The target was a sulfotransferase domain-containing protein from a viral metagenome, possibly a single domain of the full protein. Its site combined nonpolar helical surfaces with neighboring loops and several charged side chains.

Target sequence: MYTQFVCLSGLPRSGSTLLSAILSQNPLIHAEGNSAVCQLMWDTYNSCTINAKEQLAANNKQSIVGEFIKQIPDVYYKNKSATETIIVDKCRSWTIPSNIEILRKFIDANIKIIVLERSVLEVMSSFVKLYSDNNVDGVSVQKRLLEYNSEPIMRSVVGLNWAKQNNQTNTFLFINYNELINQTESTIAKIYTFCGWTPFKHDFNNVTIKYPENDEVYGIKGQHEIRPRVNKRQYTVSLTKETVDTCLMCDKLLSNTTLLPPGLCIPIPANGPTHIS

Starting design, a 64-residue helical minibinder: MLTKEQLEFIEKVAKLFGRAAVFLLSESGYTKKPGLSEDELFEYYANYFKQILTEEAEEAAKSN

Co-folded model of the target and the binder:
């Protein structure tokens, strides 16, 4: 049984694997690799509210939707330690509005989402290096990652921009990659305060992945590796001028949210992804 | 003053961001506002991003 469900989201290549490894040192916290929980909650919600709506209504079973969704973390993490009453669930899709509404409705009205960010230029460089190490052409990778429907970059950038404009209820804590690497202890303390956790003394010089992922299933070897000592990885890669300029514009969009014109936002529906108030 | 090339690149990136925003909304099961088409949503987001990027580029030019 979990007592708290906390989300870990943000840009790819921005330290989420390292952060999960650090947090998992705390015996009260279960943190592992990329999670399917977000997808399972969404599919369950849609199945119950759209595909099977008539059967549930005809049999007076609409109330079971919340019970199914609430139990997903218990089933998914059934092999966690009994002392691990806090789940930190890692998924880039936790900043998508419809997924947040499911969490608020069925899991925690005061859901907390840790959002990792990093220079989009550095994220692109990290991906190009990773794909080069997997024998994929660097120019074609840059073009593909900058397509509008790209999950790892463009979808994440726009989603992060959205989250930064919609933090009026203090749902998100934004953590910069360089802050995590260079001021690790104070960054972890901010996370603890944000989540309401009892302090725990972490070891930043001996960080290991407690629950490793098999990156060969993803087709990309080395995607979720860390080093035992917390420090920044350095890369030398060749990026096209268009890639560099586009990434810099992404960074400007994400860093200067206070310069946005007031009121230039389309409201998200109050009670679900299918209606506009 | 921004050059023609700078304005064309800003518009290209603004359209890229606009398409990404509409795609993100459609993926999340979020429906458009009553009376708005996907093309109207795209134009709204593309113009939103174009305005932001143009204003930031013009401000940066004044600071240099």
């Amino acid at each position: 049984m979990y007592t708290q469900f906390v989300c870990l989201s943000g840009l790819p290549r921005s330290g989420s694997t390292l952060l999960s490894a650090i947090l998992s040192q705390n015996p009260l916290i279960h943190a592992e690799g990329n999670s399917a929980v977000c997808q399972l909650m969404w599919d369950t919600y849609n199945s119950c509210t759209i595909n099977a709506k008539e059967q549930l209504a005809a049999n007076n079973k609409q109330s079971i939707v919340g019970e199914f969704i609430k139990q997903i973390p218990d089933v998914y993490y059934k092999n966690k330690s009994a002392t691990e009453t806090i789940i930190v669930d890692k998924c880039r899709s936790w900043t998508i509005p419809s997924n947040i509404e499911i969490l608020r409705k069925f899991i925690d009205a005061n859901i907390k989402i840790i959002v990792l960010e990093r220079s989009v230029l550095e994220v692109m460089s990290s991906f190009v290096k990773l794909y080069s190490d997997n024998n994929v052409d660097g120019v074609s990778v840059q073009k593909r990652l900058l397509e509008y429907n790209s999950e790892p970059i463009m979808r994440s950038v726009v989603g992060l921009n959205w989250a930064k404009q919609n933090n009026q209820t203090n749902t998100f804590l934004f953590i910069n990659y360089n802050e995590l690497i260079n001021q690790t202890e104070s960054t972890i303390a901010k996370i603890y305060t944000f989540c309401g956790w009892t302090p725990f003394k972490h070891d930043f010089n001996n960080v290991t992945i407690k629950y490793p992922e098999n990156d060969e299933v993803y087709g990309i070897k080395g995607q979720h590796e860390i080093r035992p000592r917390v420090n920044k990885r350095q890369y030398t890669v060749s990026l096209t001028k268009e890639t560099v300029d586009t990434c810099l514009m992404c960074d400007k969009l994400l860093s200067n949210t206070t310069l946005l014109p007031p009121g230039l936002c389309i409201p998200i529906p109050a009670n679900g992804p299918t209606h506009i108030s | 003053m921004l050059t023609k090339e700078q304005l064309e690149f800003i518009e290209k990136v603004a359209k890229l961001f606009g398409r990404a925003a509409v795609f993100l909304l459609s993926e999340s099961g979020y429906t458009k506002k009553p009376g708005l088409s996907e093309d109207e949503l795209f134009e709204y987001y593309a113009n939103y991003f174009k305005q932001i990027l143009t204003e930031e580029a013009e401000e940066a030019a004044k600071s240099n």

At the start, binder helix 1 ran across the target from E242 and M249 to Y148 and R155, while helix 3 lay against target M249 and L253. All structures and binding outcomes were computed, and none was tested experimentally. Each trial was compared with the best design up to that point, called the parent.

Trial 1 was P34H, and predicted affinity improved over the starting design. The proline in binder helix 2 had made no lasting contact, whereas histidine hydrogen-bonded to target E101, something proline has no donor for. The binder also shifted, bringing its L24 and L25 against target W162, so the gain may have come from the new seating as well as the bond. P34H was carried forward.

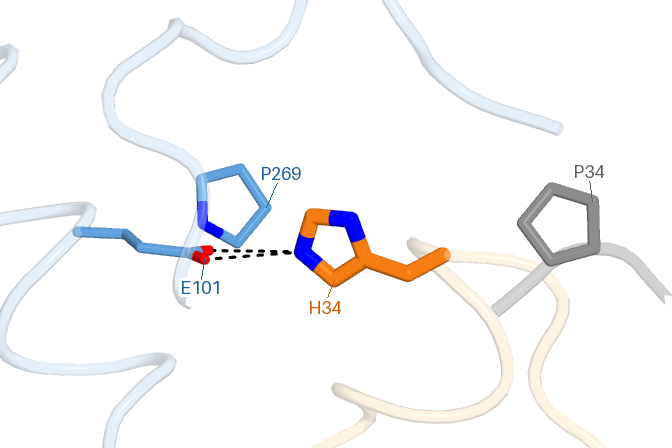
P34H near target E101 and P269, with the old binder overlaid on the new pose, the old side chain gray, the new one orange and target residues blue. The close-ups each come from a single predicted structure, whose polar contacts are dashed; the text counts only contacts that most of the models share.

In trial 2, according to the prediction, L16M made the binder far worse at holding the target. Leucine in helix 1 had rested against target Y148 and M154; methionine kept M154 but traded Y148 for L146. The branched leucine probably fitted the aromatic ring better than a flexible, unbranched chain did.

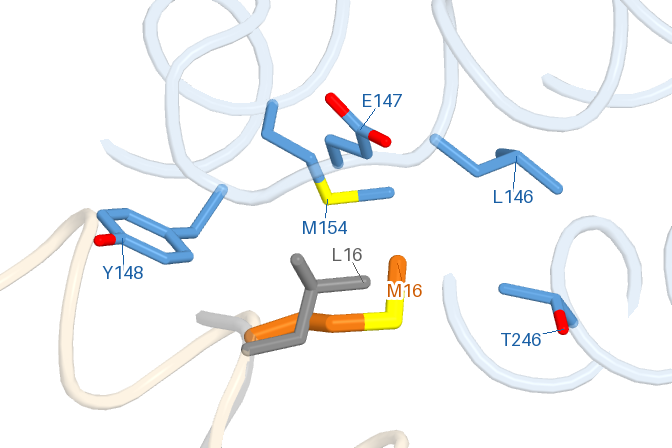
L16M with target L146, Y148 and M154.

Trial 3 checked L24T in silico, and it looked like a wash. The smaller threonine in helix 1 kept target V158 and reached I96, but gave up R155 and W162. The position appeared to tolerate a shorter side chain, though the parent kept leucine.

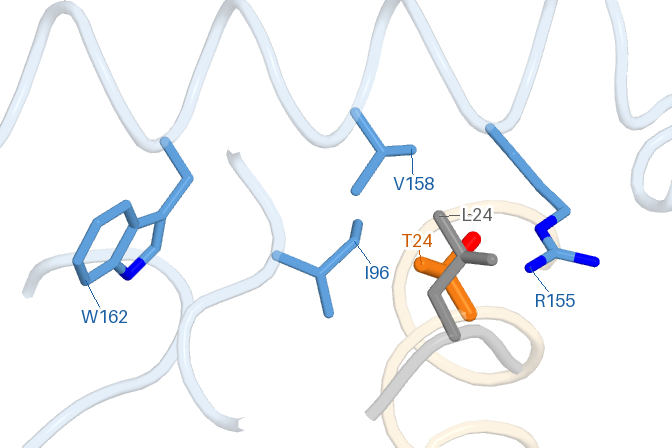
L24T among target I96, R155, V158 and W162.

In trial 4, F23I/L53W seemed strongly unfavorable to predicted binding. In the parent, F23 in helix 1 had covered target Y148 and N149, and L53 in helix 3 had met target M249. The variant could not be placed reliably, so neither the lost ring nor the added bulk could be singled out.

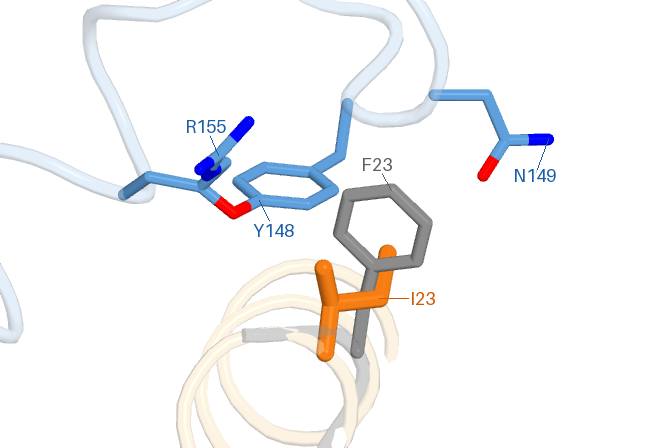
F23I beside target Y148, N149 and R155.

Trial 5 was R19V, and predicted affinity fell far below the parent's. Arginine in helix 1 had lain along target Y148. Valine lacks both its reach and its charge, but with no trustworthy model of the new complex, the cause remained uncertain.

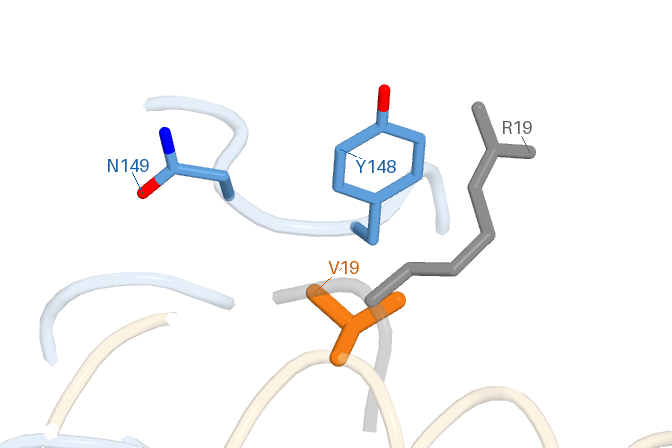
R19V with target Y148 and N149.

In trial 6, R19D was predicted to leave the binder much worse at holding the target. Aspartate still touched target Y148, but binder F23 lost target N149 and binder E27 lost its salt bridge to target R155. Together with the valine result, this suggested that a long, positive side chain suited this target loop, which also carries the acidic E147.

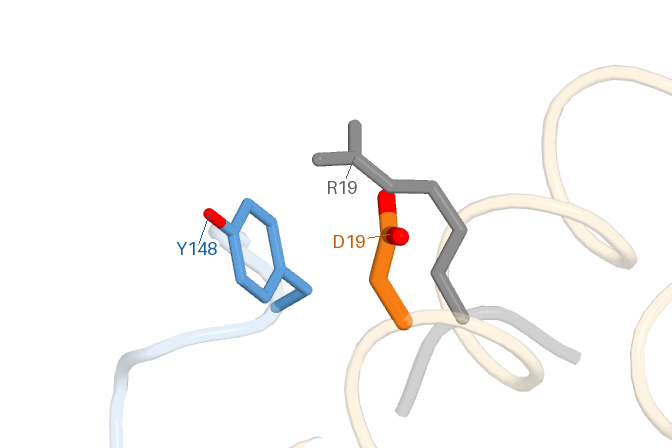
R19D beside target Y148.

Trial 7 checked Y30T in silico, and it looked like a large downgrade. Tyrosine in helix 2 had contacted target P97, S98, E101 and P269 and hydrogen-bonded to the backbone of P267. Threonine held none of these, presumably because it was too short to span the gap and offered the prolines no ring.

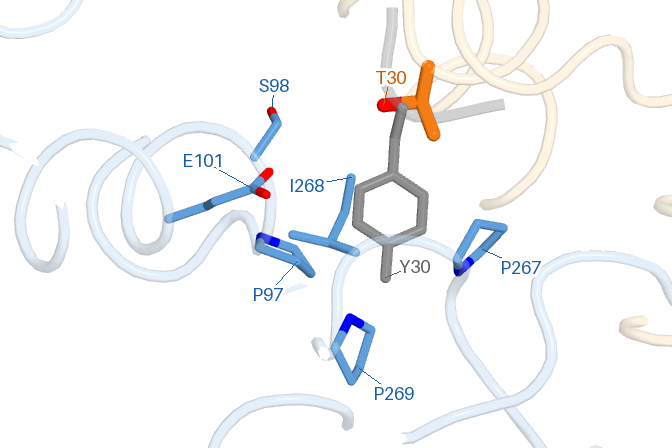
Y30T with target P97, S98, E101, P267 and P269.

In trial 8, G29F/L41W appeared highly unfavorable to modeled binding. G29, in a binder loop, had only grazed target W42, while L41 in helix 3 had sat against target I266. No dependable pose emerged for the variant. Either larger residue might have crowded the interface, but they were not tested apart.

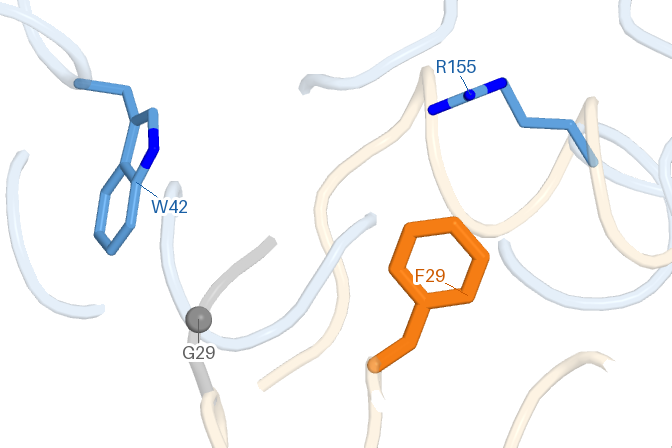
G29F near target W42 and R155, with the variant overlaid on the parent's pose.

Trial 9 was Y48N, and computed affinity rose above the parent's. Tyrosine in helix 3 had hydrogen-bonded to target Q165 and touched L260; asparagine met L259 instead. Other contacts came and went, with binder V13 gaining target T246 and binder F17 gaining target V157 and V158. Removing the large ring may have let helix 1 settle more closely. Y48N joined P34H in the parent.

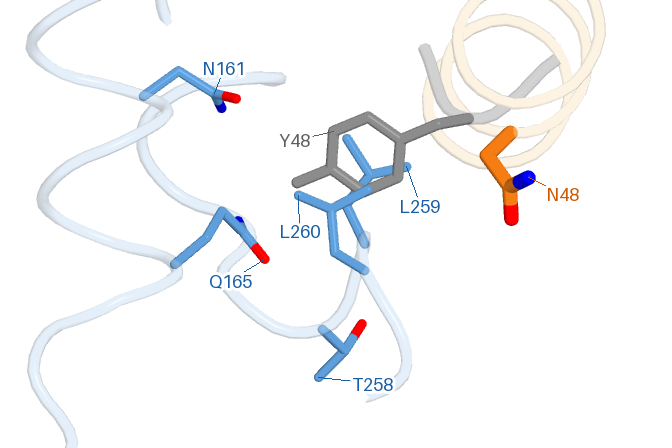
Y48N with target Q165, L259 and L260.

In trial 10, according to the prediction, Y44F made the binder no better or worse at holding the target. Without its hydroxyl, this helix 3 residue lost a hydrogen bond to the backbone of target L259, and its ring moved from L260 and P261 to G263 and L264. The new contacts may have offset the old. Tyrosine stayed.

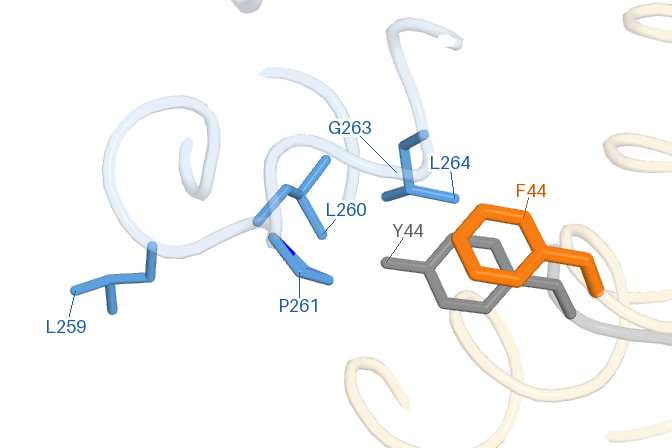
Y44F along target L259, L260, P261, G263 and L264.

Trial 11 checked F17L/Y45F computationally, and it looked like a severe downgrade. F17 in helix 1 had nestled among target V157, V158, N161, C250 and L253, a patch that leucine only skimmed. In helix 3, residue 45 left target L260 for W162 and P267, and the binder shifted. Underfilling the largely nonpolar patch was a plausible cause, although Y45F could have contributed.

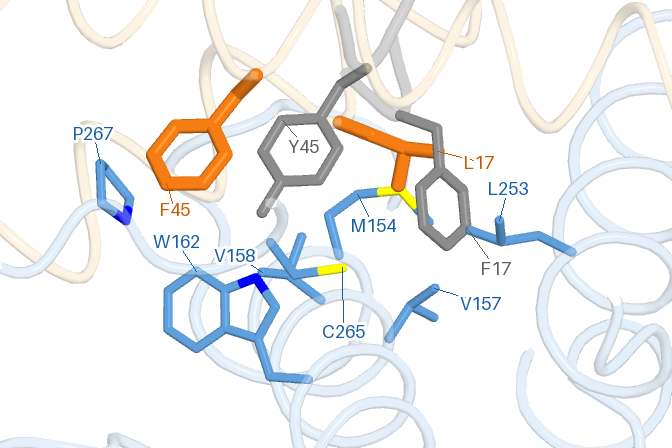
F17L/Y45F with target V157, V158, W162, L253 and P267.

In trial 12, F9M/L24V seemed favorable to predicted binding. Both helix 1 positions kept their partners and extended their contacts: M9 added target T246 to E242, D245 and M249, while V24 added target W162 to I96, R155 and V158. Flexible methionine and compact valine may each have fitted better, but their shares could not be separated. Both substitutions were carried forward.

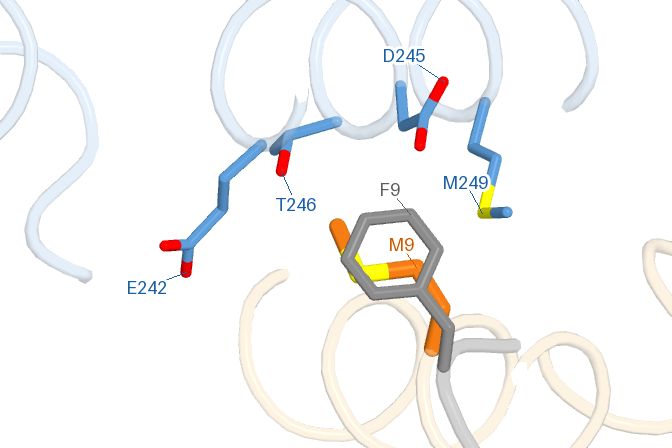
F9M against target E242, D245, T246 and M249.

Trial 13 was E27N, and the parent's predicted affinity was retained. Glutamate in helix 1 had formed a salt bridge with target R155 while sitting near the like-charged target E151. Asparagine engaged neither, so the lost attraction and relieved repulsion may have canceled. The parent was unchanged.

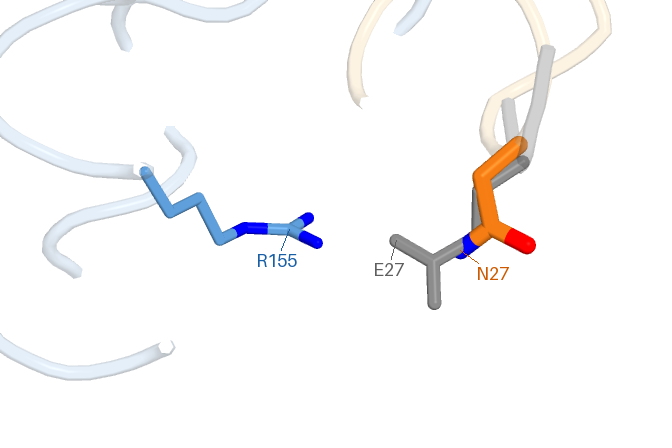
E27N near target R155.

In trial 14, E56Y was predicted to make the binder's hold neither stronger nor weaker. Glutamate in helix 3 had scarcely reached target K252, whereas tyrosine lay against it and formed a hydrogen bond. Binder Y44 meanwhile lost target P261. The added bond brought no evident net benefit, and the substitution was not kept.

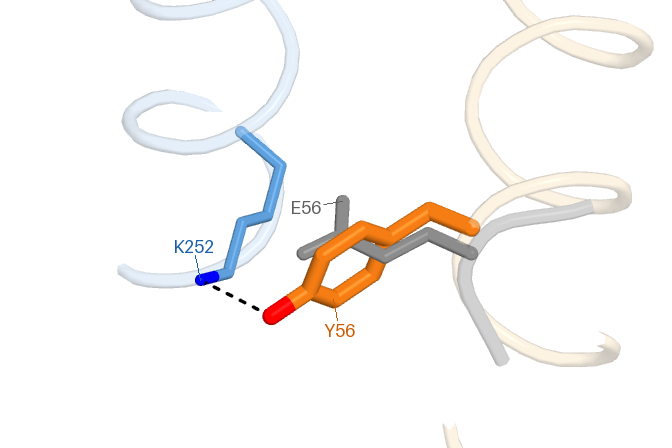
E56Y beside target K252.

Trial 15 checked F23P/F49Y in silico, and it looked like a downgrade. Proline gave up the contacts with target Y148 and N149, while Y49 in helix 3 still met target L253. The binder shifted, and its K33 lost a salt bridge to target E101. Proline, which can also distort a helix, was the likelier cause, though neither substitution was tried alone.

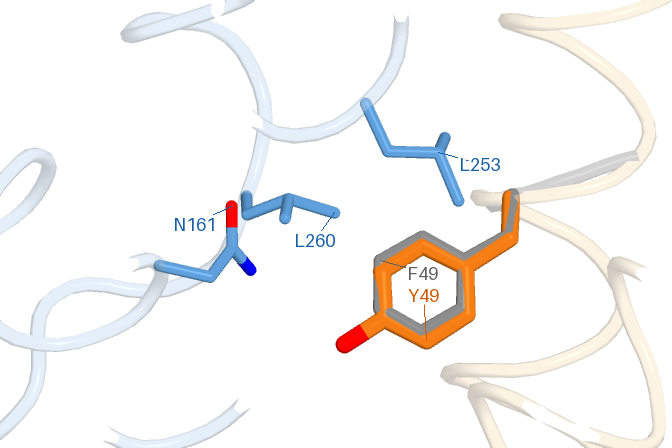
F49Y with target N161, L253 and L260.

In trial 16, E27Q seemed inconsequential for modeled binding. Glutamine replaced the salt bridge to target R155 with a hydrogen bond and removed the negative charge near target E151. As with asparagine, the charge appeared dispensable. The parent kept glutamate.

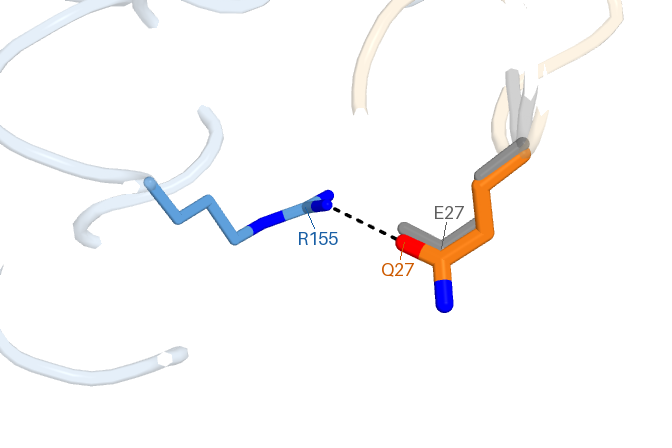
E27Q beside target R155.

The best design overall carried F9M/L24V/P34H/Y48N and was predicted to bind far better than the start.

Final sequence: MLTKEQLEMIEKVAKLFGRAAVFVLSESGYTKKHGLSEDELFEYYANNFKQILTEEAEEAAKSN

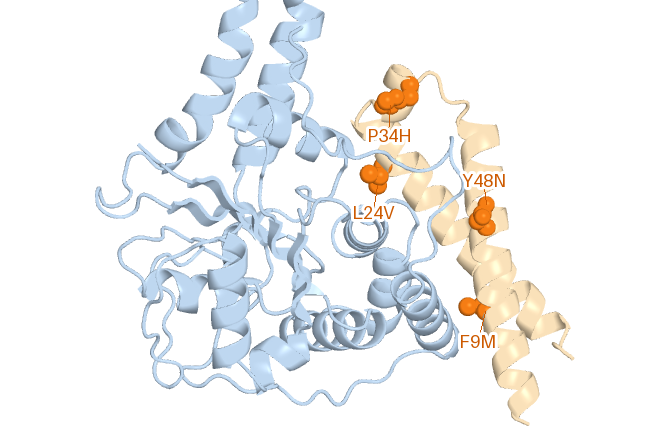
The final complex, with the target pale blue, the binder pale orange and the side chains of F9M/L24V/P34H/Y48N as orange spheres.

The predictions favored a mostly nonpolar face on binder helix 1. It offered a large aromatic residue at 17 to target V157, V158, C250 and L253, and surrounded target Y148 with leucine at 16, arginine at 19 and phenylalanine at 23. Methionine at 9 and a compact valine at 24 did well together. The evidence for positions 9, 17 and 23 came only from paired substitutions.

In helix 2, the models favored tyrosine at 30 against target P97 and histidine over proline at 34, although in the final complex it was binder K33 that engaged target E101. In helix 3 they preferred a small polar residue to tyrosine at 48, while the nonpolar F49, I52 and L53 covered target L253. Binder positions 27, 44 and 56 tolerated the alternatives tried. The predictions argued against methionine at 16, a short or acidic residue at 19 and a small one at 30, and, less certainly, against shrinking 17, removing the ring at 23 or adding bulky aromatics at 29, 41 and 53.